User: The target is small ribosomal subunit protein bS16: MLMIRLSRRGARKQPHYRIVVIEKDRARDGRSVEVVGTYNPRTNPGSIELKRERVEYWVSKGAQMSDRVKKLWDKTPAAPASVA
The starting antibody Fv is: VH: QVQLVQSGAEVKKPGSSVKVSCKASGGSFSSVIIHWVRQAPGQGLEWMGGIFPTDGFTDYNQRFKGRVTITADESTSTAYMELSSLRSEDTAVYYCARIKFSLFRKTQEDYWGQGTLVTVSS VL: DIVMTQTPLSLSVTPGQPASISCRSSQSILTVFGIYMLHWYLQKPGQSPQLLIYFASNRYSGVPDRFSGSGSGTDFTLKISRVEAEDVGVYYCMQGFGGSDTFGQGTKLEIK

Modelled complex:
């Protein structure tokens, strides 16, 4: 089962996260399928960068979202439609 | 209006390769997936793979096991599908399709090329 | 791969009468957002496939309202309330949920 979850990067007391697509039940930060964003909780407000179309792709392919990622997803606006 | 125009029919010998092009006009090439689907004579549709042209991310049907390579050139709005080690079973019409199924918007995109007949015979 | 099974594989319908095509997936195709990744296509004779229904029940732009889709779980249905001559062709269900997209075998619709 594919899962979209946070993968910790950065110092123990200064966390910085990547948002990754990974096989469920892999050991801590095993091989990821793709990095689809970043989250820095140290900024005010916390900095969230999501490749929303990449997340949508993986969700459409059956990926689950951790509760933390779903919360971050709900906080980020959809990008405006591109002009042709 | 979005249009996908594919390269012309080809006749190939077993063991060779074919590269089919798909040129898009009338829309952004960067926010969609370009899919390749084939249809053997009298048969149903078979998905081969797809590409996100913006970053080149590809996803392939495992049944082709590395025989298919999908690429895109965003500057020319053209996608390519190359199928190697051709066999007679690869005789089919090959379609490209520009598809966007948005989970959160009601406007979807689904546009198909005219198809390219590839015939593999000795 | 997720297998999509269509029934019937062939359908002969008098103009003006309803038609119904079933599609069953071998496993769930429901996303975490509660959206079924189930689509219906029509391939008219000599043409490329065209989308009719996306996400199980939504009509694509320009599709007549005589076409409707429904279903839940693994069982999905395409209905045509009044078949017209232009509806002739092969109907495919397709799932985009699994690793590879897969199509049903197709249902050929003909006019009696």
């Amino acid at each position: 089962m594919l899962m979209i979850r946070l993968s910790r990067r950065g110092a123990r007391k200064q966390p910085h996260y990547r948002i990754v697509v990974i096989e469920k039940d892999r050991a801590r930060d095993g091989r990821s399928v793709e990095v689809v964003g970043t989250y820095n909780p140290r900024t005010n407000p916390g900095s969230i960068e999501l490749k929303r179309e990449r997340v949508e792709y993986w969700v459409s392919k059956g990926a689950q979202m951790s509760d933390r990622v779903k919360k971050l997803w709900d906080k980020t606006p959809a990008a405006p439609a591109s002009v042709a | 209006q979005v249009q996908l125009v594919q390269s012309g029919a080809e006749v190939k010998k077993p063991g060779s390769s074919v590269k089919v092009s798909c040129k898009a006009s009338g829309g952004s090439f960067s926010s969609v997936i370009i899919h390749w689907v084939r249809q053997a004579p009298g048969q149903g549709l078979e998905w081969m793979g797809g590409i996100f042209p913006t970053d080149g991310f590809t996803d392939y049907n495992q049944r082709f096991k590395g025989r298919v390579t999908i690429t895109a050139d965003e500057s020319t709005s053209t996608a390519y599908m190359e199928l190697s080690s051709l066999r007679s079973e690869d005789t089919a019409v090959y379609y490209c399709a520009r598809i966007k199924f948005s989970l959160f918007r009601k406007t979807q995109e689904d546009y198909w090329g005219q198809g390219t007949l590839v015939t593999v015979s000795s | 791969d997720i297998v999509m099974t269509q029934t019937p594989l062939s359908l002969s319908v008098t103009p003006g009468q309803p038609a119904s095509i079933s599609c069953r997936s071998s496993q769930s195709i429901l996303t975490v957002f509660g959206i079924y990744m189930l689509h219906w296509y029509l391939q008219k004779p000599g043409q490329s496939p065209q989308l009719l229904i996306y996400f199980a029940s939504n009509r694509y732009s320009g599709v007549p309202d005589r076409f409707s889709g429904s279903g839940s779980g693994t069982d999905f249905t395409l209905k045509i309330s009044r078949v017209e001559a232009e509806d002739v062709g092969v109907y495919y269900c397709m799932q985009g949920f699994g690793g590879s997209d897969t199509f049903g075998q197709g249902t050929k619709l003909e006019i009696k």
Where do they meet?

Expert: Mainly along the target's helix from E53 to K61 and the loop after it, numbering each chain sequentially. Heavy-chain loops cover target R54, E56 and Y57, while light-chain loops cover V59 through M65. All structures and binding effects here are computed, not measured.

User: Is light-chain T to N at position 31 neutral for binding?

Expert: No, it's predicted to be detrimental. Light-chain T31 rests against target V59, and with N the complex has no reliable placement, leaving the cause unclear.

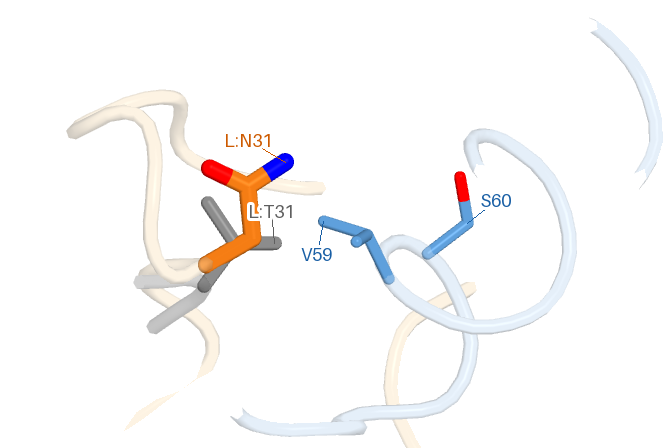
Light-chain T to N at position 31, with the old side chain gray, the new orange, and target V59 and S60 blue. These views use one predicted model apiece and draw its polar contacts as dashes; some don't hold up in repeat predictions, and the text doesn't count them.

User: True or false: combining heavy-chain F to W at position 57 with light-chain V to W at 32, M to E at 37 and F to T at 97 would outperform the starting design.

Expert: False, it's predicted to underperform. The original residues touch target R54, Y57, V59, S60 and G62, among others, and no dependable arrangement replaces those contacts. Two bulky tryptophans may crowd the interface, but no edit is isolated.

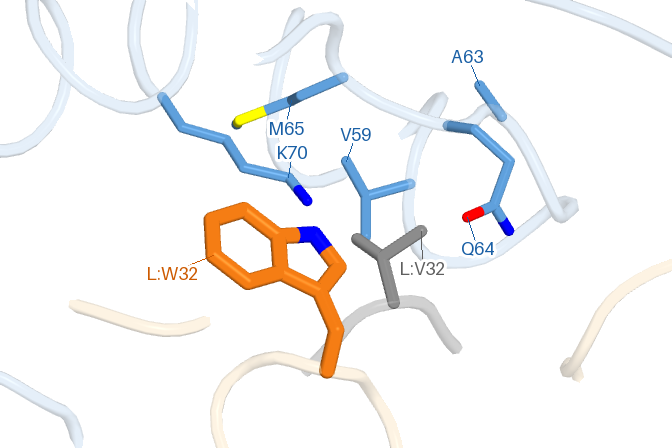
Light-chain V to W at position 32, near target V59, Q64 and M65.

User: Would heavy-chain S to K at position 102 hurt binding?

Expert: No, no real effect is predicted. S barely reaches target E56, whereas K forms a salt bridge with target E53. The cost of shedding water may offset that attraction. The edit is dropped.

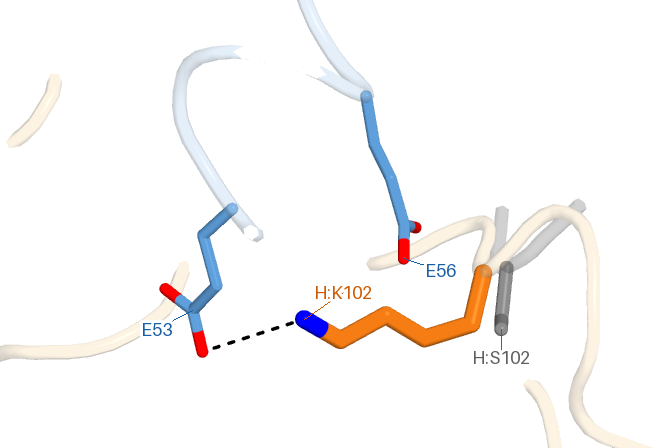
Heavy-chain S to K at position 102, near target E53 and E56.

User: Would one anticipate weaker binding with heavy-chain I to R at position 33?

Expert: No, better binding is predicted, making this the best design so far. Both residues lie against target Y57, and R also brings its positive charge near target K61. Attraction between arginine and the aromatic ring may outweigh that repulsion.

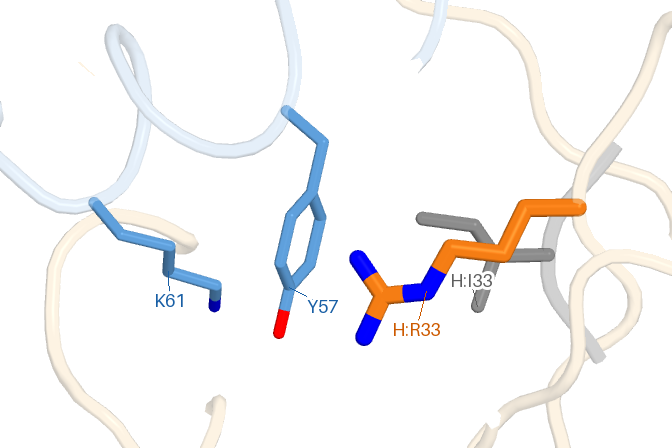
Heavy-chain I to R at position 33, near target Y57 and K61.

User: Is binding gained or reduced with heavy-chain R to G at position 33 and F to S at 57?

Expert: Greatly reduced, in the prediction. Both original residues contact target Y57, and the F also meets R54 and W58. The variant has no trustworthy placement, plausibly because such small residues leave that patch uncovered.

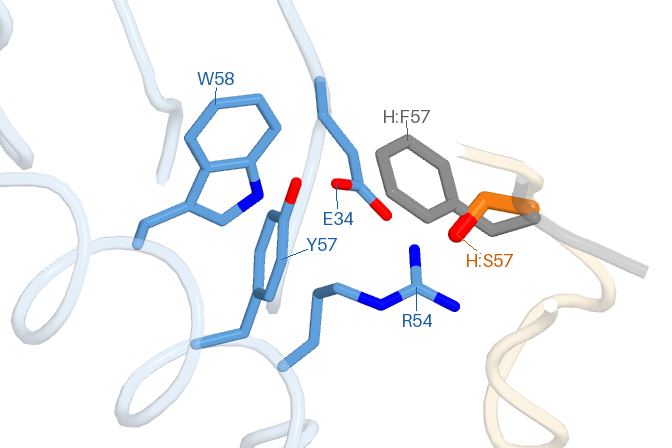
Heavy-chain F to S at position 57, overlaid on the earlier pose near target R54, Y57 and W58.

User: Is heavy-chain F to W at position 101, with light-chain T to I at 31, a neutral change?

Expert: Yes, it's predicted to be neutral, and neither edit is kept. Either ring only grazes target E56. The I retains target V59 and adds S60, and light-chain F33 reaches target K70, without evident benefit.

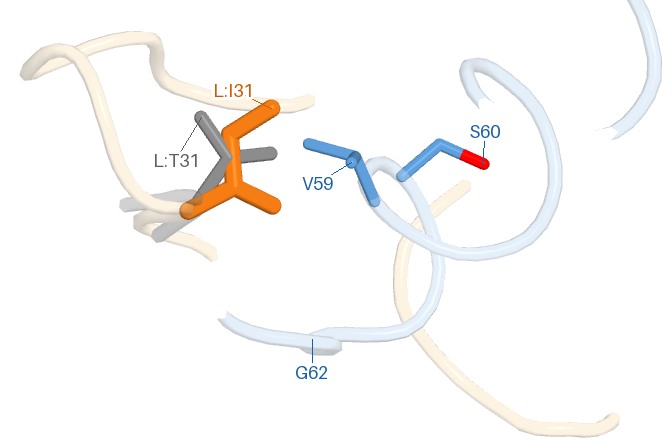
Light-chain T to I at position 31, near target V59, S60 and G62.

User: True or false: heavy-chain F to L at position 57 would outperform the best design so far.

Expert: False, a tie is predicted, so F stays. L keeps contact with target R54 but loses Y57 and W58, suggesting that the aromatic ring is dispensable here.

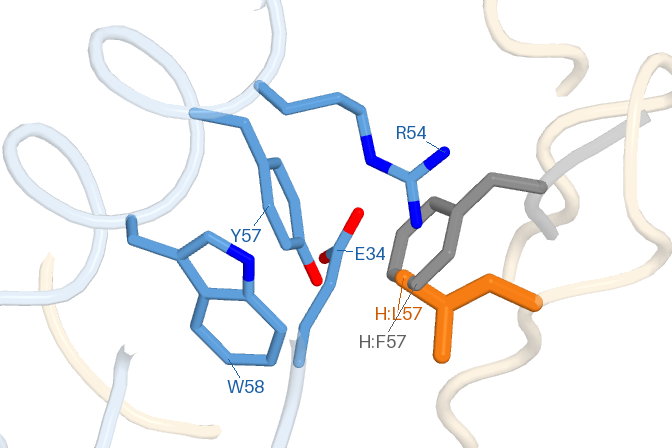
Heavy-chain F to L at position 57, near target R54, Y57 and W58.

User: Would it hurt to combine heavy-chain D to Q at position 55 and F to L at 57 with light-chain T to N at 31 and V to L at 32?

Expert: No, it's predicted to help, and all four edits carry forward. Q gives up a salt bridge with target R54 but still touches it, and may relieve repulsion from target E34. Light-chain L32 reaches target V59 as well as Q64, light-chain N31 stays against V59, and heavy-chain L57 only brushes the target. Earlier, N31 alone fared worse and L57 alone tied, so the other edits or the changed context may explain the gain.

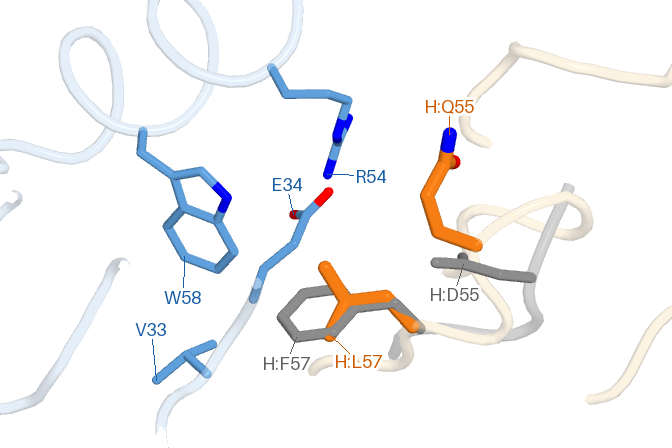
Heavy-chain F to L at position 57 and D to Q at 55, near target E34, R54 and W58, with the old binder overlaid on the new pose.

User: Would one anticipate weaker binding with heavy-chain R to V at position 33?

Expert: Yes, much weaker binding is predicted. R lies against target Y57, while V yields no convincing complex. A short, branched side chain probably cannot engage the ring as arginine does.

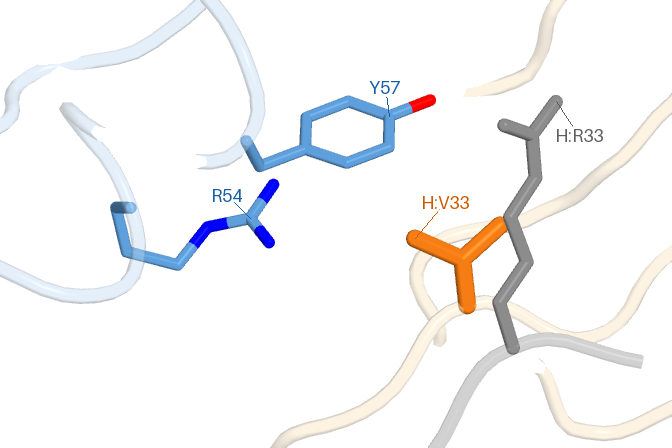
Heavy-chain R to V at position 33, near target R54 and Y57.

User: Is binding gained or reduced with heavy-chain Q to D at position 55 and L to I at 57, plus light-chain G to L at 96 and F to L at 97?

Expert: Predicted binding is sharply reduced, with no reliable structure. Beforehand, heavy-chain Q55 touches target R54, light-chain F97 touches target G62, and the light-chain G96 backbone hydrogen-bonds to target K61. Replacing glycine might distort that loop, though any of the four edits could contribute.

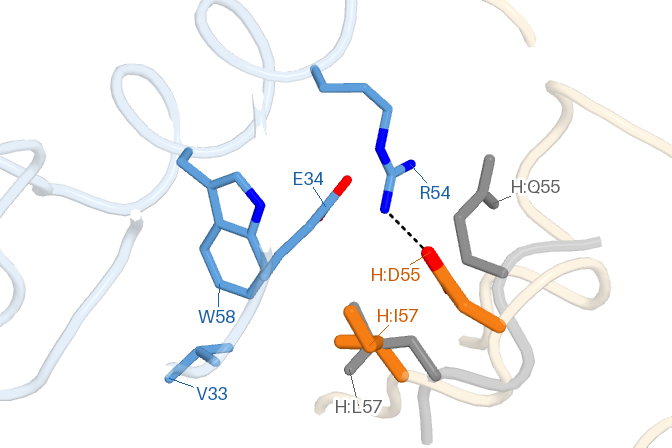
Heavy-chain L to I at position 57 and Q to D at 55, near target E34, R54 and W58.

User: Is heavy-chain R to I at position 33, with Q to D at 55, neutral?

Expert: No, it's predicted to be highly detrimental, although both are starting residues. Their contacts with target Y57 and R54 become uncertain. Losing arginine while returning an acid near target E34 may be responsible.

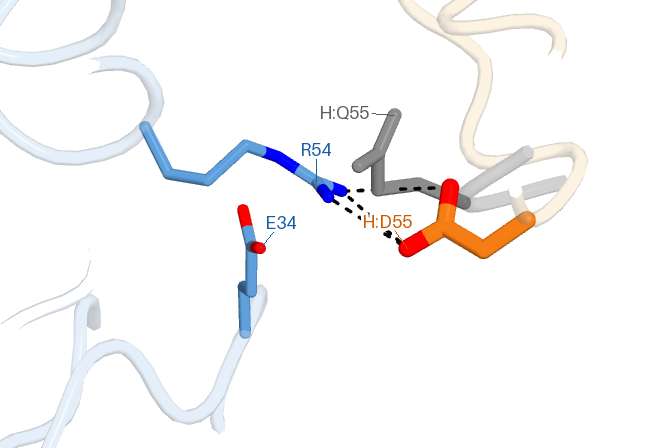
Heavy-chain Q to D at position 55, near target E34 and R54.

User: True or false: heavy-chain Q to E at position 55 with F to H at 104 would beat the best design so far.

Expert: False, it's expected to underperform. E gains a salt bridge with target R54 but approaches the like-charged E34. H trades packing against target E56 and W73 for hydrogen bonds to E56 and the A81 backbone. Repulsion or lost hydrophobic contact could outweigh the new bonds.

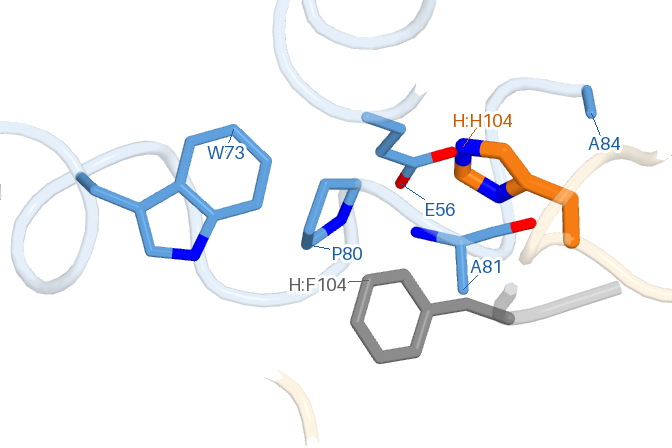
Heavy-chain F to H at position 104, near target E56, W73 and A81.

User: Would heavy-chain R to T at position 33 hurt binding?

Expert: Yes, it's predicted to hurt badly. The arrangement with R against target Y57 gives way to an uncertain one. T is shaped like V, and its hydroxyl apparently cannot replace arginine's reach or charge.

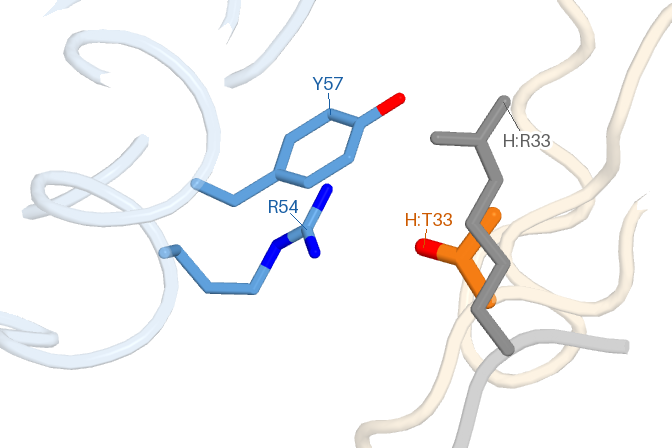
Heavy-chain R to T at position 33, near target R54 and Y57.

User: Would one anticipate weaker binding from heavy-chain R to W at position 33 with light-chain M to Q at 37, G to Q at 96 and F to L at 97?

Expert: Yes, far weaker binding is expected. These edits alter the partners of target Y57, S60, K61 and G62 at once. No credible complex emerges, and tryptophan's own effect cannot be separated out.

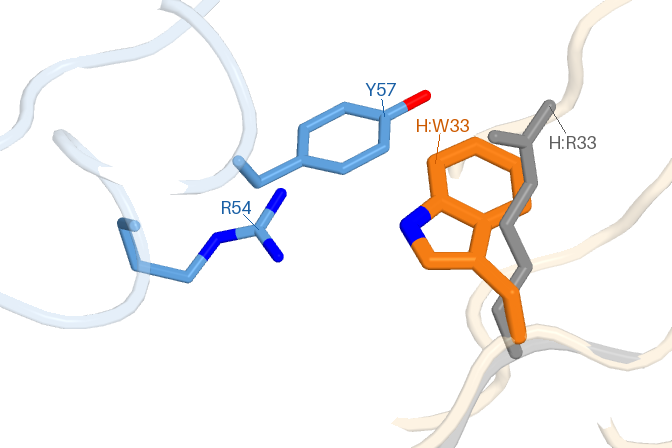
Heavy-chain R to W at position 33, overlaid on the earlier pose near target R54 and Y57.

User: Is binding gained or reduced with light-chain L to N at position 32, F to L at 33, G to A at 96 and F to S at 97?

Expert: A large reduction is predicted. The first two positions cover target V59, Q64 and W73, and the others meet K61 and G62. The variant cannot be placed reliably, perhaps because it loses hydrophobic cover or glycine's flexibility.

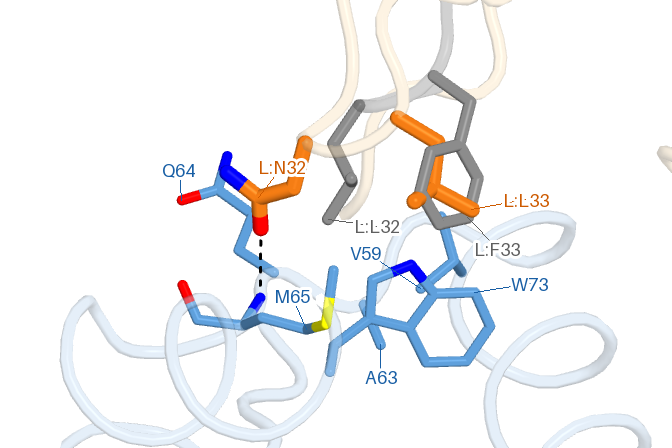
Light-chain L to N at position 32 and F to L at 33, near target V59, Q64 and W73.

User: Is heavy-chain Q to Y at position 108, with light-chain I to V at 29, neutral?

Expert: No, it's predicted to be beneficial, and both edits are kept. Neither position consistently touches the target, before or after. Elsewhere, heavy-chain F101 and L103 gain target S60, light-chain F33 gains target M65, and heavy-chain K100 loses its salt bridge with target E53. The loops may settle differently, but neither edit can be credited alone.

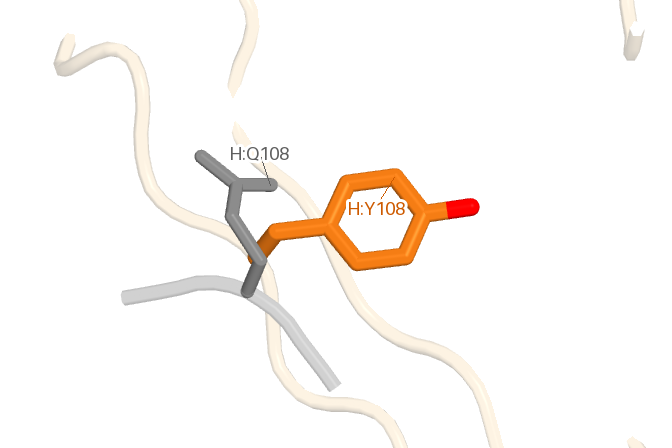
Heavy-chain Q to Y at position 108, with no target residue close enough to show.

User: Which design is best overall?

Expert: That last one, predicted to bind far better than the start, with moderate confidence in its interface: VH: QVQLVQSGAEVKKPGSSVKVSCKASGGSFSSVRIHWVRQAPGQGLEWMGGIFPTQGLTDYNQRFKGRVTITADESTSTAYMELSSLRSEDTAVYYCARIKFSLFRKTYEDYWGQGTLVTVSS VL: DIVMTQTPLSLSVTPGQPASISCRSSQSVLNLFGIYMLHWYLQKPGQSPQLLIYFASNRYSGVPDRFSGSGSGTDFTLKISRVEAEDVGVYYCMQGFGGSDTFGQGTKLEIK

It carries heavy-chain R33, Q55, L57 and Y108, and light-chain V29, N31 and L32.

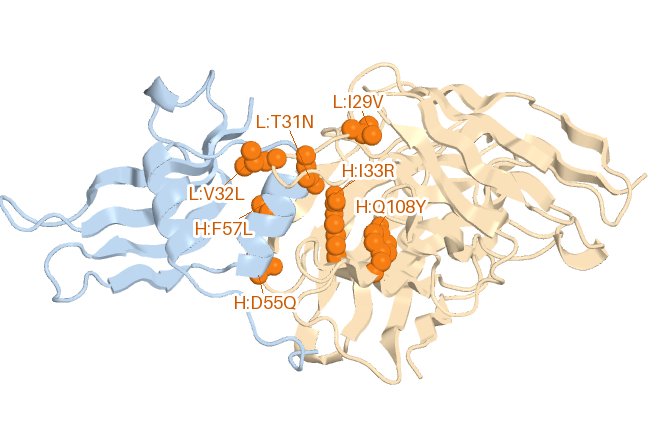
The final complex, with the target pale blue, the binder pale orange and side chains changed from the start as orange spheres.

User: What does this target want from a binder?

Expert: The predictions most clearly favor arginine at heavy-chain 33, which in the final design both packs against and hydrogen-bonds to target Y57. Nearby, they favor uncharged Q at heavy-chain 55, though it is never tested alone, and accept F or L at 57.

The favored designs keep hydrophobic side chains at heavy-chain 52, 103 and 104 along the target helix, and at light-chain 32 and 33 over target V59, M65 and W73. Target K61 is held by the backbones of light-chain G96 and G98 and a salt bridge from light-chain D101.

The predictions argue against short side chains at heavy-chain 33. From combined edits only, they also disfavor acids at heavy-chain 55 and replacing light-chain G96 or F97. An added salt bridge is no guarantee of better predicted binding.